# A minibinder against a Propionibacteriaceae phosphodiesterase

The starting design was a helical minibinder of 64 residues, seated against several strands and a short helical stretch of a phosphodiesterase from Propionibacteriaceae.

Target sequence: MTRLPLDLSAAIVSSGYFPEFVAATVMQAVDGEDVIASLVHHEATFNAHELHRHITVLVLTPTRFIVAHTDDGDNPSQPQALTTTEAVALRRLKSVALTQVAANPERFGRGARTIAEAWLVVNWGAIRRVEIEPAGCNDPNCDADHGFTAQDLADDLTVRMSVAADGEDAVLNLITFASKLQRVAGL

Starting binder sequence: SIWYPKIEEVLQELEREAPNNPEIMEFVRGVREYLQENRGKIPEINLQQLRQFLVKVLFEVRRQ

Co-folded model of the target and the binder:
């Protein structure tokens, strides 16, 4: 197995964002394993009067969850692309949470099954910034110094999609990918 | 292109949601200037992705 599945490679090509480079980096990370599921999410941001594009490719194999993120890099004088590939053993995943927002929930199961938004949050314990903040208590009359607590900031992976921004097929693909990831990882 | 009117619709919604926010109004102006300066030179996929991003900005504005 030295090639990506046709549907994954086609999604990378259709993105139009350095597709040969992106496909090569994803193929290297997959390293001949079977691809159980994949998701290609091509995004843009706009700031400083410029459009900035990036692509996120998620791959689920029998042994790993792979995240490949490619963007333009920081060199304004020359076109560049920077990709970061993370591969996480499935047994190291701590949580896979899928949130779905239903439109017309009273009609769900009666032909109106539209999911308007979905987002996937995956945690595996990557290095996180810790925000220190004052500790509190539930006693409103307390004025004692309670010291500080550390708050763990989420920085592993979040992918959000909506029908309004991304279309129905994209939201369905995210839900399908998230469900397969939960099943295969046993979460 | 079908994307120019769709983008303008989102920009107008942003203006309606945050009419007194100078950062949002400057952002909207910047998007319109970008589109005007580059008309005819922007790939269709980039226009689609710009609209996609603007909708996400709109959702963030509505949450506040």
């Amino acid at each position: 197995m030295t090639r990506l599945p046709l549907d994954l490679s086609a999604a990378i090509v259709s993105s139009g964002y350095f597709p040969e480079f992106v496909a090569a980096t994803v193929m290297q990370a997959v390293d001949g394993e079977d691809v159980i599921a994949s998701l290609v999410h091509h995004e843009a941001t706009f700031n400083a009067h410029e459009l900035h594009r990036h692509i996120t490719v998620l791959v689920l194999t029998p042994t790993r969850f792979i995240v490949a993120h490619t963007d333009d890099g920081d060199n304004p004088s020359q076109p560049q692309a920077l990709t970061t590939t993370e591969a996480v053993a499935l047994r190291r995943l701590k949580s896979v949470a899928l949130t779905q927002v239903a439109a017309n929930p009273e009609r769900f199961g009666r032909g109106a099954r539209t999911i308007a938004e979905a987002w996937l949050v995956v945690n595996w314990g990557a290095i996180r910034r810790v925000e220190i903040e004052p500790a509190g208590c539930n006693d409103p009359n307390c004025d004692a110094d309670h010291g500080f607590t550390a708050q763990d900031l989420a920085d592993d992976l979040t992918v959000r999609m909506s029908v309004a921004a991304d279309g129905e097929d994209a939201v369905l693909n995210l839900i399908t990918f998230a469900s397969k990831l939960q099943r295969v990882a046993g979460l | 292109s079908i994307w120019y009117p769709k983008i303008e619709e989102v920009l107008q919604e942003l203006e309606r949601e945050a009419p007194n926010n100078p950062e949002i109004m400057e952002f909207v102006r910047g998007v319109r200037e970008y589109l005007q300066e580059n008309r005819g030179k922007i790939p269709e996929i980039n226009l689609q992705q710009l609209r996609q991003f603007l909708v996400k900005v709109l959702f963030e504005v509505r949450r506040q």

All structures and binding effects described here were computed rather than measured.

Binder helix 3 supplied most of the interface. Its N46, Q49, L50 and F53 lay over a target surface formed by H42, A44, T45, F46, L51 and R53, and its K56 made a salt bridge with target E43. Binder R51, V55 and F59 gathered around target A164, while binder R63 sat near the like charge of target R160. From binder helix 2, F27, V31 and Y34 closed around target F46.

Each mutant was built on and compared with the working design, meaning the best design up to that point.

## Helix 3 over target A44, T45 and F46

The first mutant combined I to Y at position 45 with F to T at position 53. Were the binder to take on both, the predicted result would be a loss of binding. Binder I45 had only grazed target S15, H42 and R53, whereas binder F53 had rested on target A44, T45 and F46. The mutant could not be placed reliably, so its contacts offered no explanation, and it was set aside.

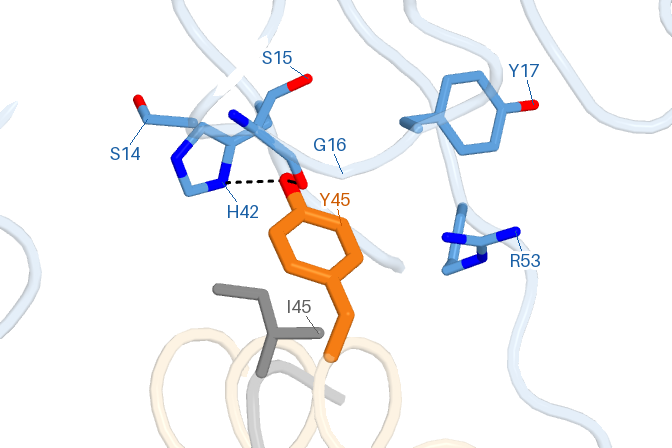
I to Y at binder position 45, near target S15, H42 and R53, with the old side chain in gray, the new one in orange and target residues in blue. In every panel, a dashed line is a polar contact in that particular model; the description keeps to bonds found in a majority of the models.

The computed call for F to I at position 53 with R to I at position 63 was a large loss. The mutations removed the ring over target A44 to F46 and the positive charge beside target R160. A branched isoleucine may cover a strand less well than a flat ring, but no dependable bound structure emerged to test that idea. The starting design stayed in place.

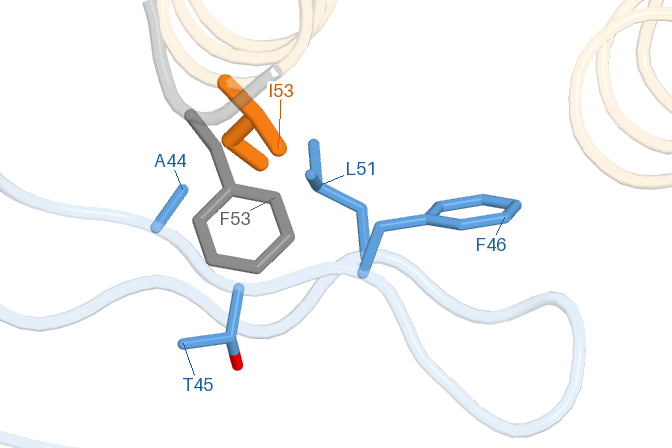
F to I at binder position 53, beside target A44, T45, F46 and L51.

Introduced into the working design, F to S at position 53 and F to N at position 59 produced little net change in predicted binding. Binder S53 scarcely reached the strand the ring had covered, and N59 traded packing on target A164 for a faint touch on target E117 and S162. Binder E33 newly settled against target H49. Gains and losses may have cancelled, and a ring at position 53 was evidently not indispensable. Neither mutation was kept.

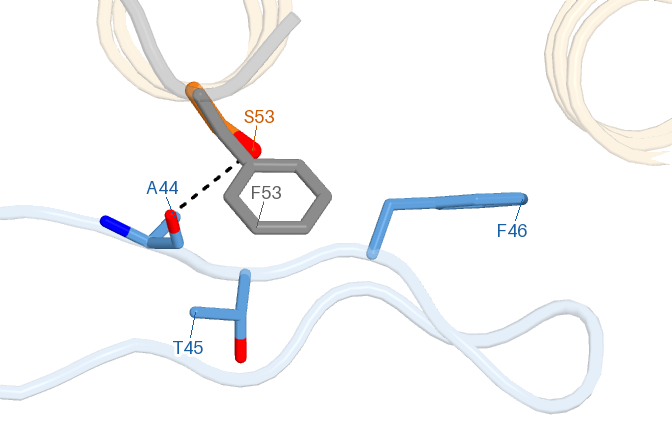
F to S at binder position 53, beside target A44, T45 and F46.

In a word, the prediction for F to Y at position 53 with F to E at position 59 was better. Binder Y53 preserved the aromatic packing on target A44, T45 and F46. Binder E59 left target A164 and hydrogen-bonded to target S162, despite the nearby negative charge of target E117, and binder K56 gained a salt bridge with target D166. A polar residue plausibly suited the surroundings of position 59, although the two mutations were not separated here. Both entered the working design.

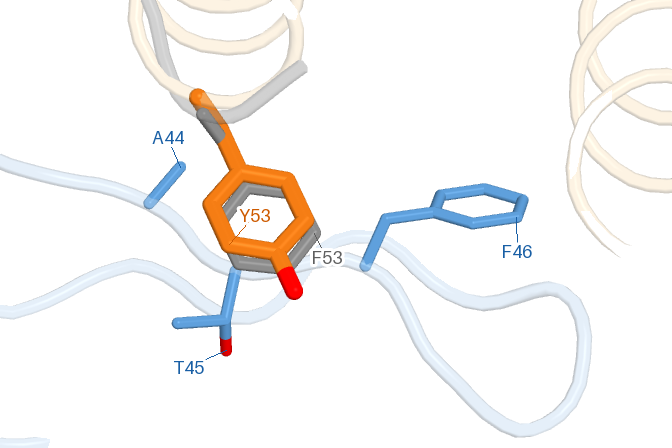
F to Y at binder position 53, beside target A44, T45 and F46.

## Helix 3 along target R160 to D166

Were the binder to take on E to Y at position 59, the expected result would be weaker binding. The tyrosine lay against target E117, S162 and A164 and removed the charge repulsion, but it gave up the hydrogen bond to S162. This single mutation suggested that glutamate's polar interaction was worth more here than added packing, and binder E59 was retained.

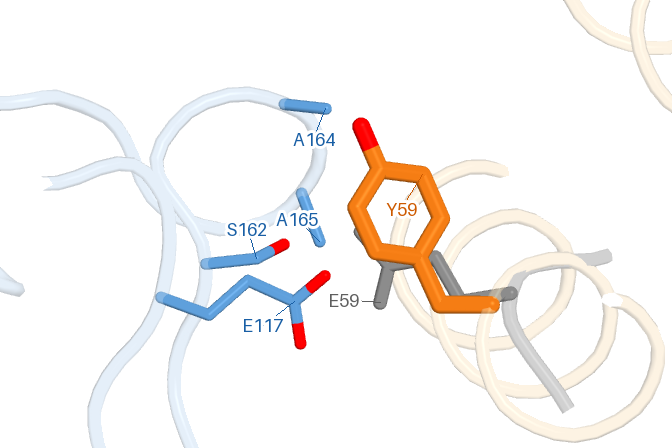
E to Y at binder position 59, among target E117, S162, A164 and A165.

For Y to H at position 53 with K to Y at position 56, the modelled call was essentially no change. Binder H53 still covered target A44 to F46 and added hydrogen bonds to the backbone of A44 and F46. Binder Y56 lacked lysine's salt bridges with target E43 and D166 and its hydrogen bond to target H41. However, it kept the bond to the target R160 backbone, hydrogen-bonded to D166 and leaned on target R160, M161 and A165. The new contacts may have offset the lost ones, and the working design was left as it was.

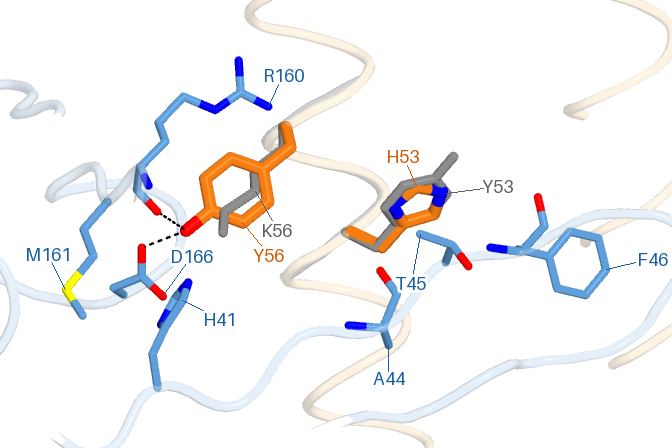
K to Y at binder position 56 and Y to H at position 53, with target A44 to F46, R160, M161 and D166.

Placed in the working design, R to L at position 51 and Q to N at position 52 produced a predicted gain in binding. Binder R51 had hydrogen-bonded to the backbone of target A164, whereas L51 made no lasting target contact. The shorter amide at position 52 stayed against target A165 and exchanged a hydrogen bond to target D166 for one to the A165 backbone. Binder E59 also gained a salt bridge with target R160, so part of the benefit may have been indirect. Both mutations were carried forward.

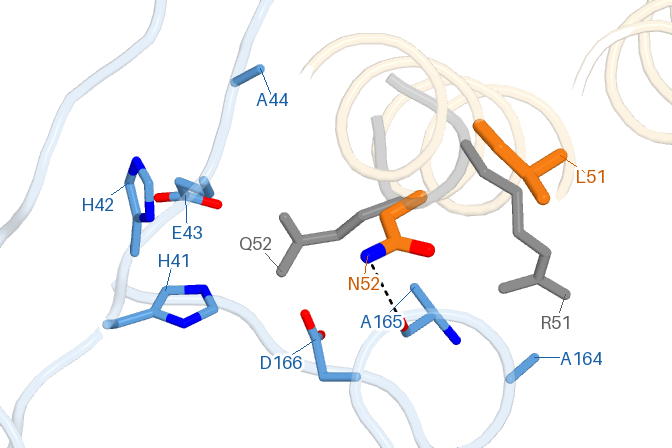
Q to N at binder position 52 and R to L at position 51, with target H41 to A44 and A164 to D166.

Summed up in a word, the forecast for K to Q at position 56 was worse. Lysine had bridged target E43 and D166 and bonded to the backbone of target R160, while glutamine kept only the packing on target A165. Binder Q49 also lost its packing on E43, and binder E59 its salt bridge with R160. A shorter, neutral side chain apparently could not hold this network together, so K56 stayed.

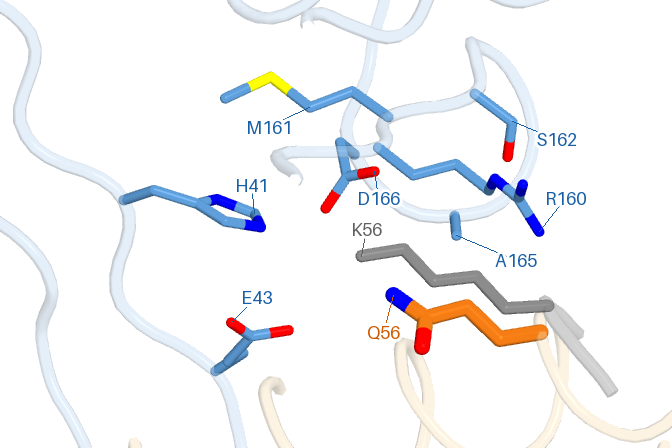
K to Q at binder position 56, among target E43, R160, A165 and D166.

## The middle of the interface, around target E43

Were the binder to adopt Y to R at position 53, the predicted result would be a large loss of binding. Tyrosine had lain across target A44, T45 and F46, and with arginine there was no trustworthy bound arrangement. A long, charged side chain was probably a poor match for this uncharged patch, and the mutation was dropped.

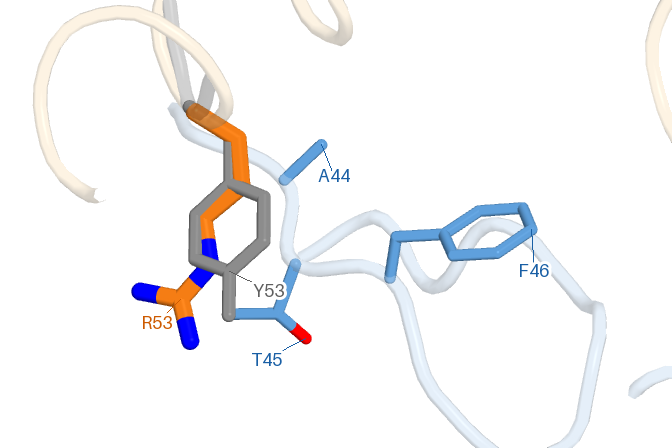
Y to R at binder position 53, with the mutant laid onto the earlier design's pose beside target A44, T45 and F46.

The computed call for Q to L at position 49 was a gain. Glutamine had hydrogen-bonded to target H42, including its backbone, and rested on H42 and E43. Leucine gave up those bonds but extended the packing to target R53. Histidine rings and the carbon stems of charged residues offer surface to a hydrophobic neighbour, and leucine costs less than an amide to remove from water, which may explain the result. L49 joined the working design.

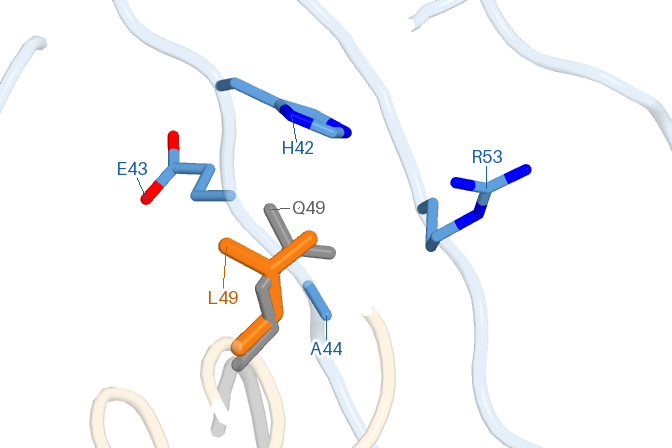
Q to L at binder position 49, beside target H42, E43, A44 and R53.

Introduced together, I to V at position 45 and K to N at position 56 produced a loss in modelled binding. Binder position 45 only brushed the target with either residue. Binder N56 hydrogen-bonded to target R160 but lacked the salt bridges with target E43 and D166, making it the likelier cause. Neither mutation was adopted.

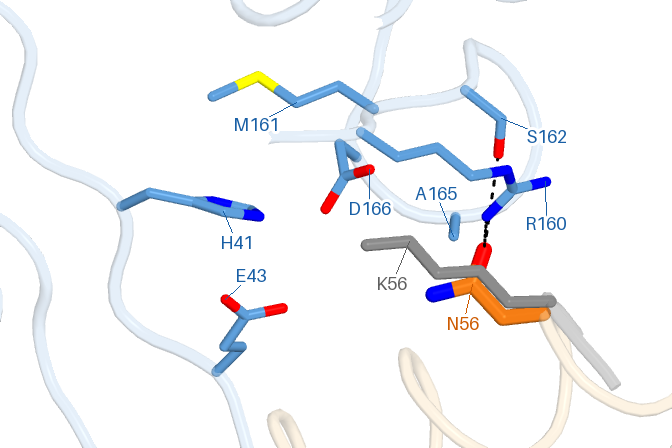
K to N at binder position 56, among target E43, R160, A165 and D166.

The one-word prediction for V to I at position 31 with K to R at position 56 was worse. Binder I31 met target F46 as valine had. Binder R56 kept the links to target D166 and the R160 backbone but missed target E43. Binder L50 also came away from target F46, and binder E59 lost its salt bridge with R160. Positive charge alone seemed insufficient to reproduce lysine's fit, though the bulkier I31 may have contributed. The pair was discarded.

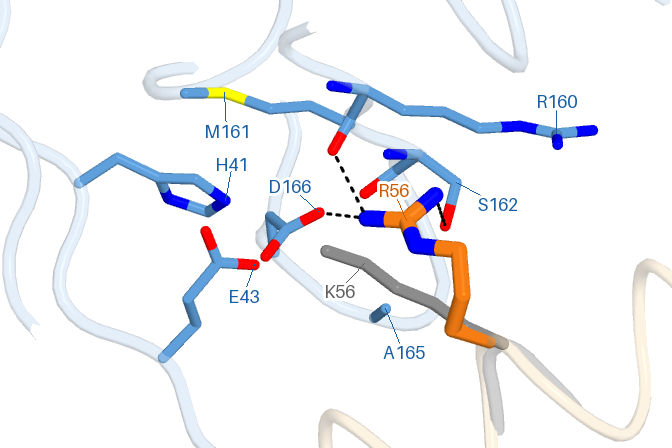
K to R at binder position 56, among target E43, R160, A165 and D166.

## Helix 2 and its partners on helix 3

Were the binder to take on F to R at position 27 and Y to I at position 53, binding would be expected to weaken. Both original rings had touched target F46. Binder R27 found no stable partner, and I53 reached only target A44 and T45. Binder L49 gained contact with A44, but binder Y34 parted from target L51 and binder K56 lost its salt bridge with target E43. Uncovering F46 was a plausible cost, and both rings were retained.

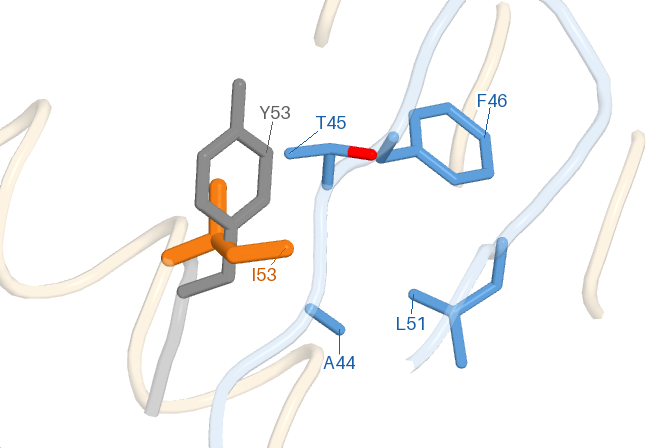
Y to I at binder position 53, beside target A44, T45, F46 and L51.

The predicted call for Y to F at position 53 with K to Q at position 56 was a loss. Phenylalanine covered the same target residues as tyrosine, but binder Q56 merely skimmed lysine's former partners. Binder L49 picked up target A44, while binder Y34 and N46 lost their packing on target L51 and R53, respectively. Glutamine at position 56 had already been unfavorable alone, so it was the stronger suspect. The working design was unchanged.

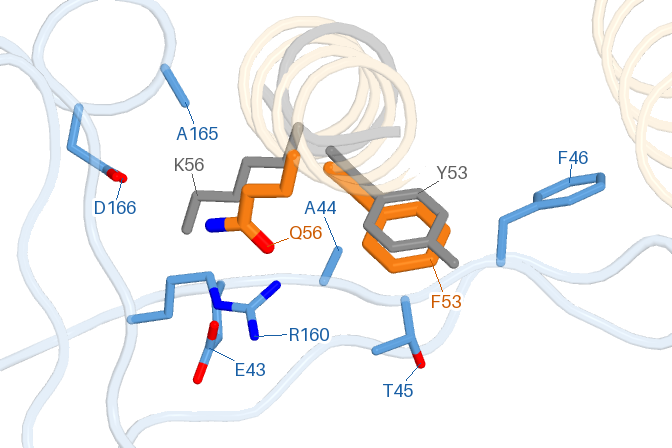
K to Q at binder position 56 and Y to F at position 53, with target E43 to F46, R160, A165 and D166.

Brought into the working design, F to N at position 27 and L to S at position 49 lowered predicted binding. Binder N27 hardly reached target F46, and binder S49 kept target R53 but not H42 or E43. Binder Y53 gained a hydrogen bond to the F46 backbone, while binder K56 lost its salt bridge with E43. Both mutations replaced hydrophobic bulk with smaller polar groups, which probably left too little packing, and neither was kept.

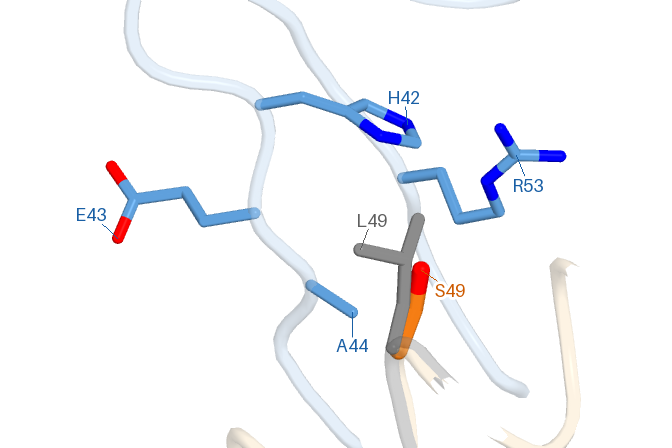
L to S at binder position 49, beside target H42, E43, A44 and R53.

Put briefly, the prediction for Y to V at position 34 with E to K at position 59 was far worse. Binder V34 stayed on target F46 but exchanged target L51 for H49. Binder K59 paired with target E117 in place of glutamate's links to target R160 and S162, and binder K56 lost its hold on target R160 and D166. Reversing the charge may have relieved a local repulsion at the expense of a wider network, although the share due to position 34 was unknown. The mutant was set aside.

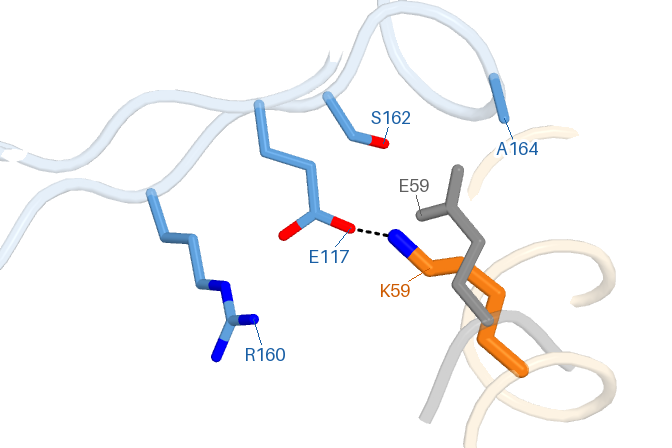
E to K at binder position 59, among target E117, R160, S162 and A164.

Were the binder to accept F to Y at position 27 and R to L at position 63, the computed result would be a loss of binding. Binder Y27 stayed against target F46 and added a hydrogen bond to its backbone. Binder R63, though still near target R160, had by this stage paired with target E117 and lain against target W119, whereas leucine made no persistent contact. Losing those interactions was the more apparent cost, but it was not tested alone. Neither mutation was carried forward.

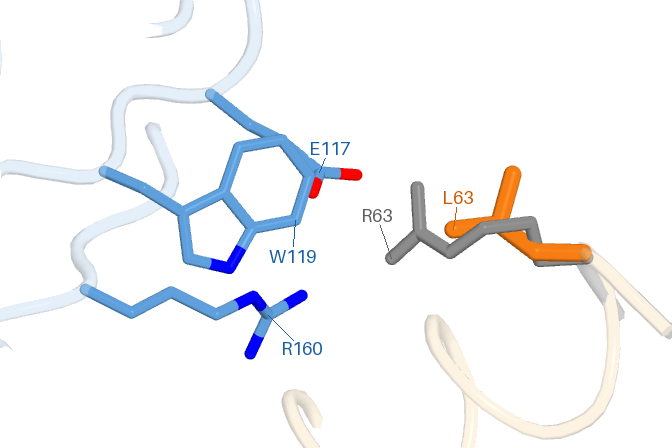
R to L at binder position 63, near target E117, W119 and R160.

## The interface as a whole

The best design overall carried Q to L at position 49, R to L at position 51, Q to N at position 52, F to Y at position 53 and F to E at position 59. It was predicted to bind far better than the starting design, with a confidently modelled interface.

Final binder sequence: SIWYPKIEEVLQELEREAPNNPEIMEFVRGVREYLQENRGKIPEINLQLLLNYLVKVLEEVRRQ

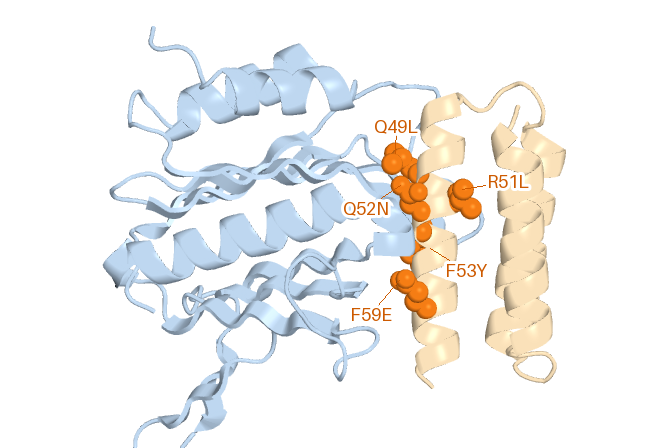
The whole final complex, with the target in pale blue, the binder in pale orange and the side chains that differ from the start as orange spheres.

Over the target surface from H42 to F46, the predictions favored packing: leucine at binder position 49, tyrosine at 53, and F27, V31, Y34 and L50 from the binder around target F46. Histidine and even serine were tolerated at position 53 in particular pairings, whereas arginine there was strongly disfavored, and mutants carrying threonine or isoleucine there all fell behind.

Toward target R160 and D166, the predictions favored well-placed charges. Lysine at binder position 56 linked target E43 and D166, glutamate at 59 met target R160 and S162, and arginine at 63 reached target E117 and W119. Binder N52, against target A165, was favored together with L51.

The predictions argued against glutamine or asparagine at position 56 and tyrosine at 59, with asparagine judged only in a double mutant. With the same caution, they discouraged arginine at 56, lysine at 59, aliphatic residues at 63, serine at 49 and removal of the rings at 27 or 34.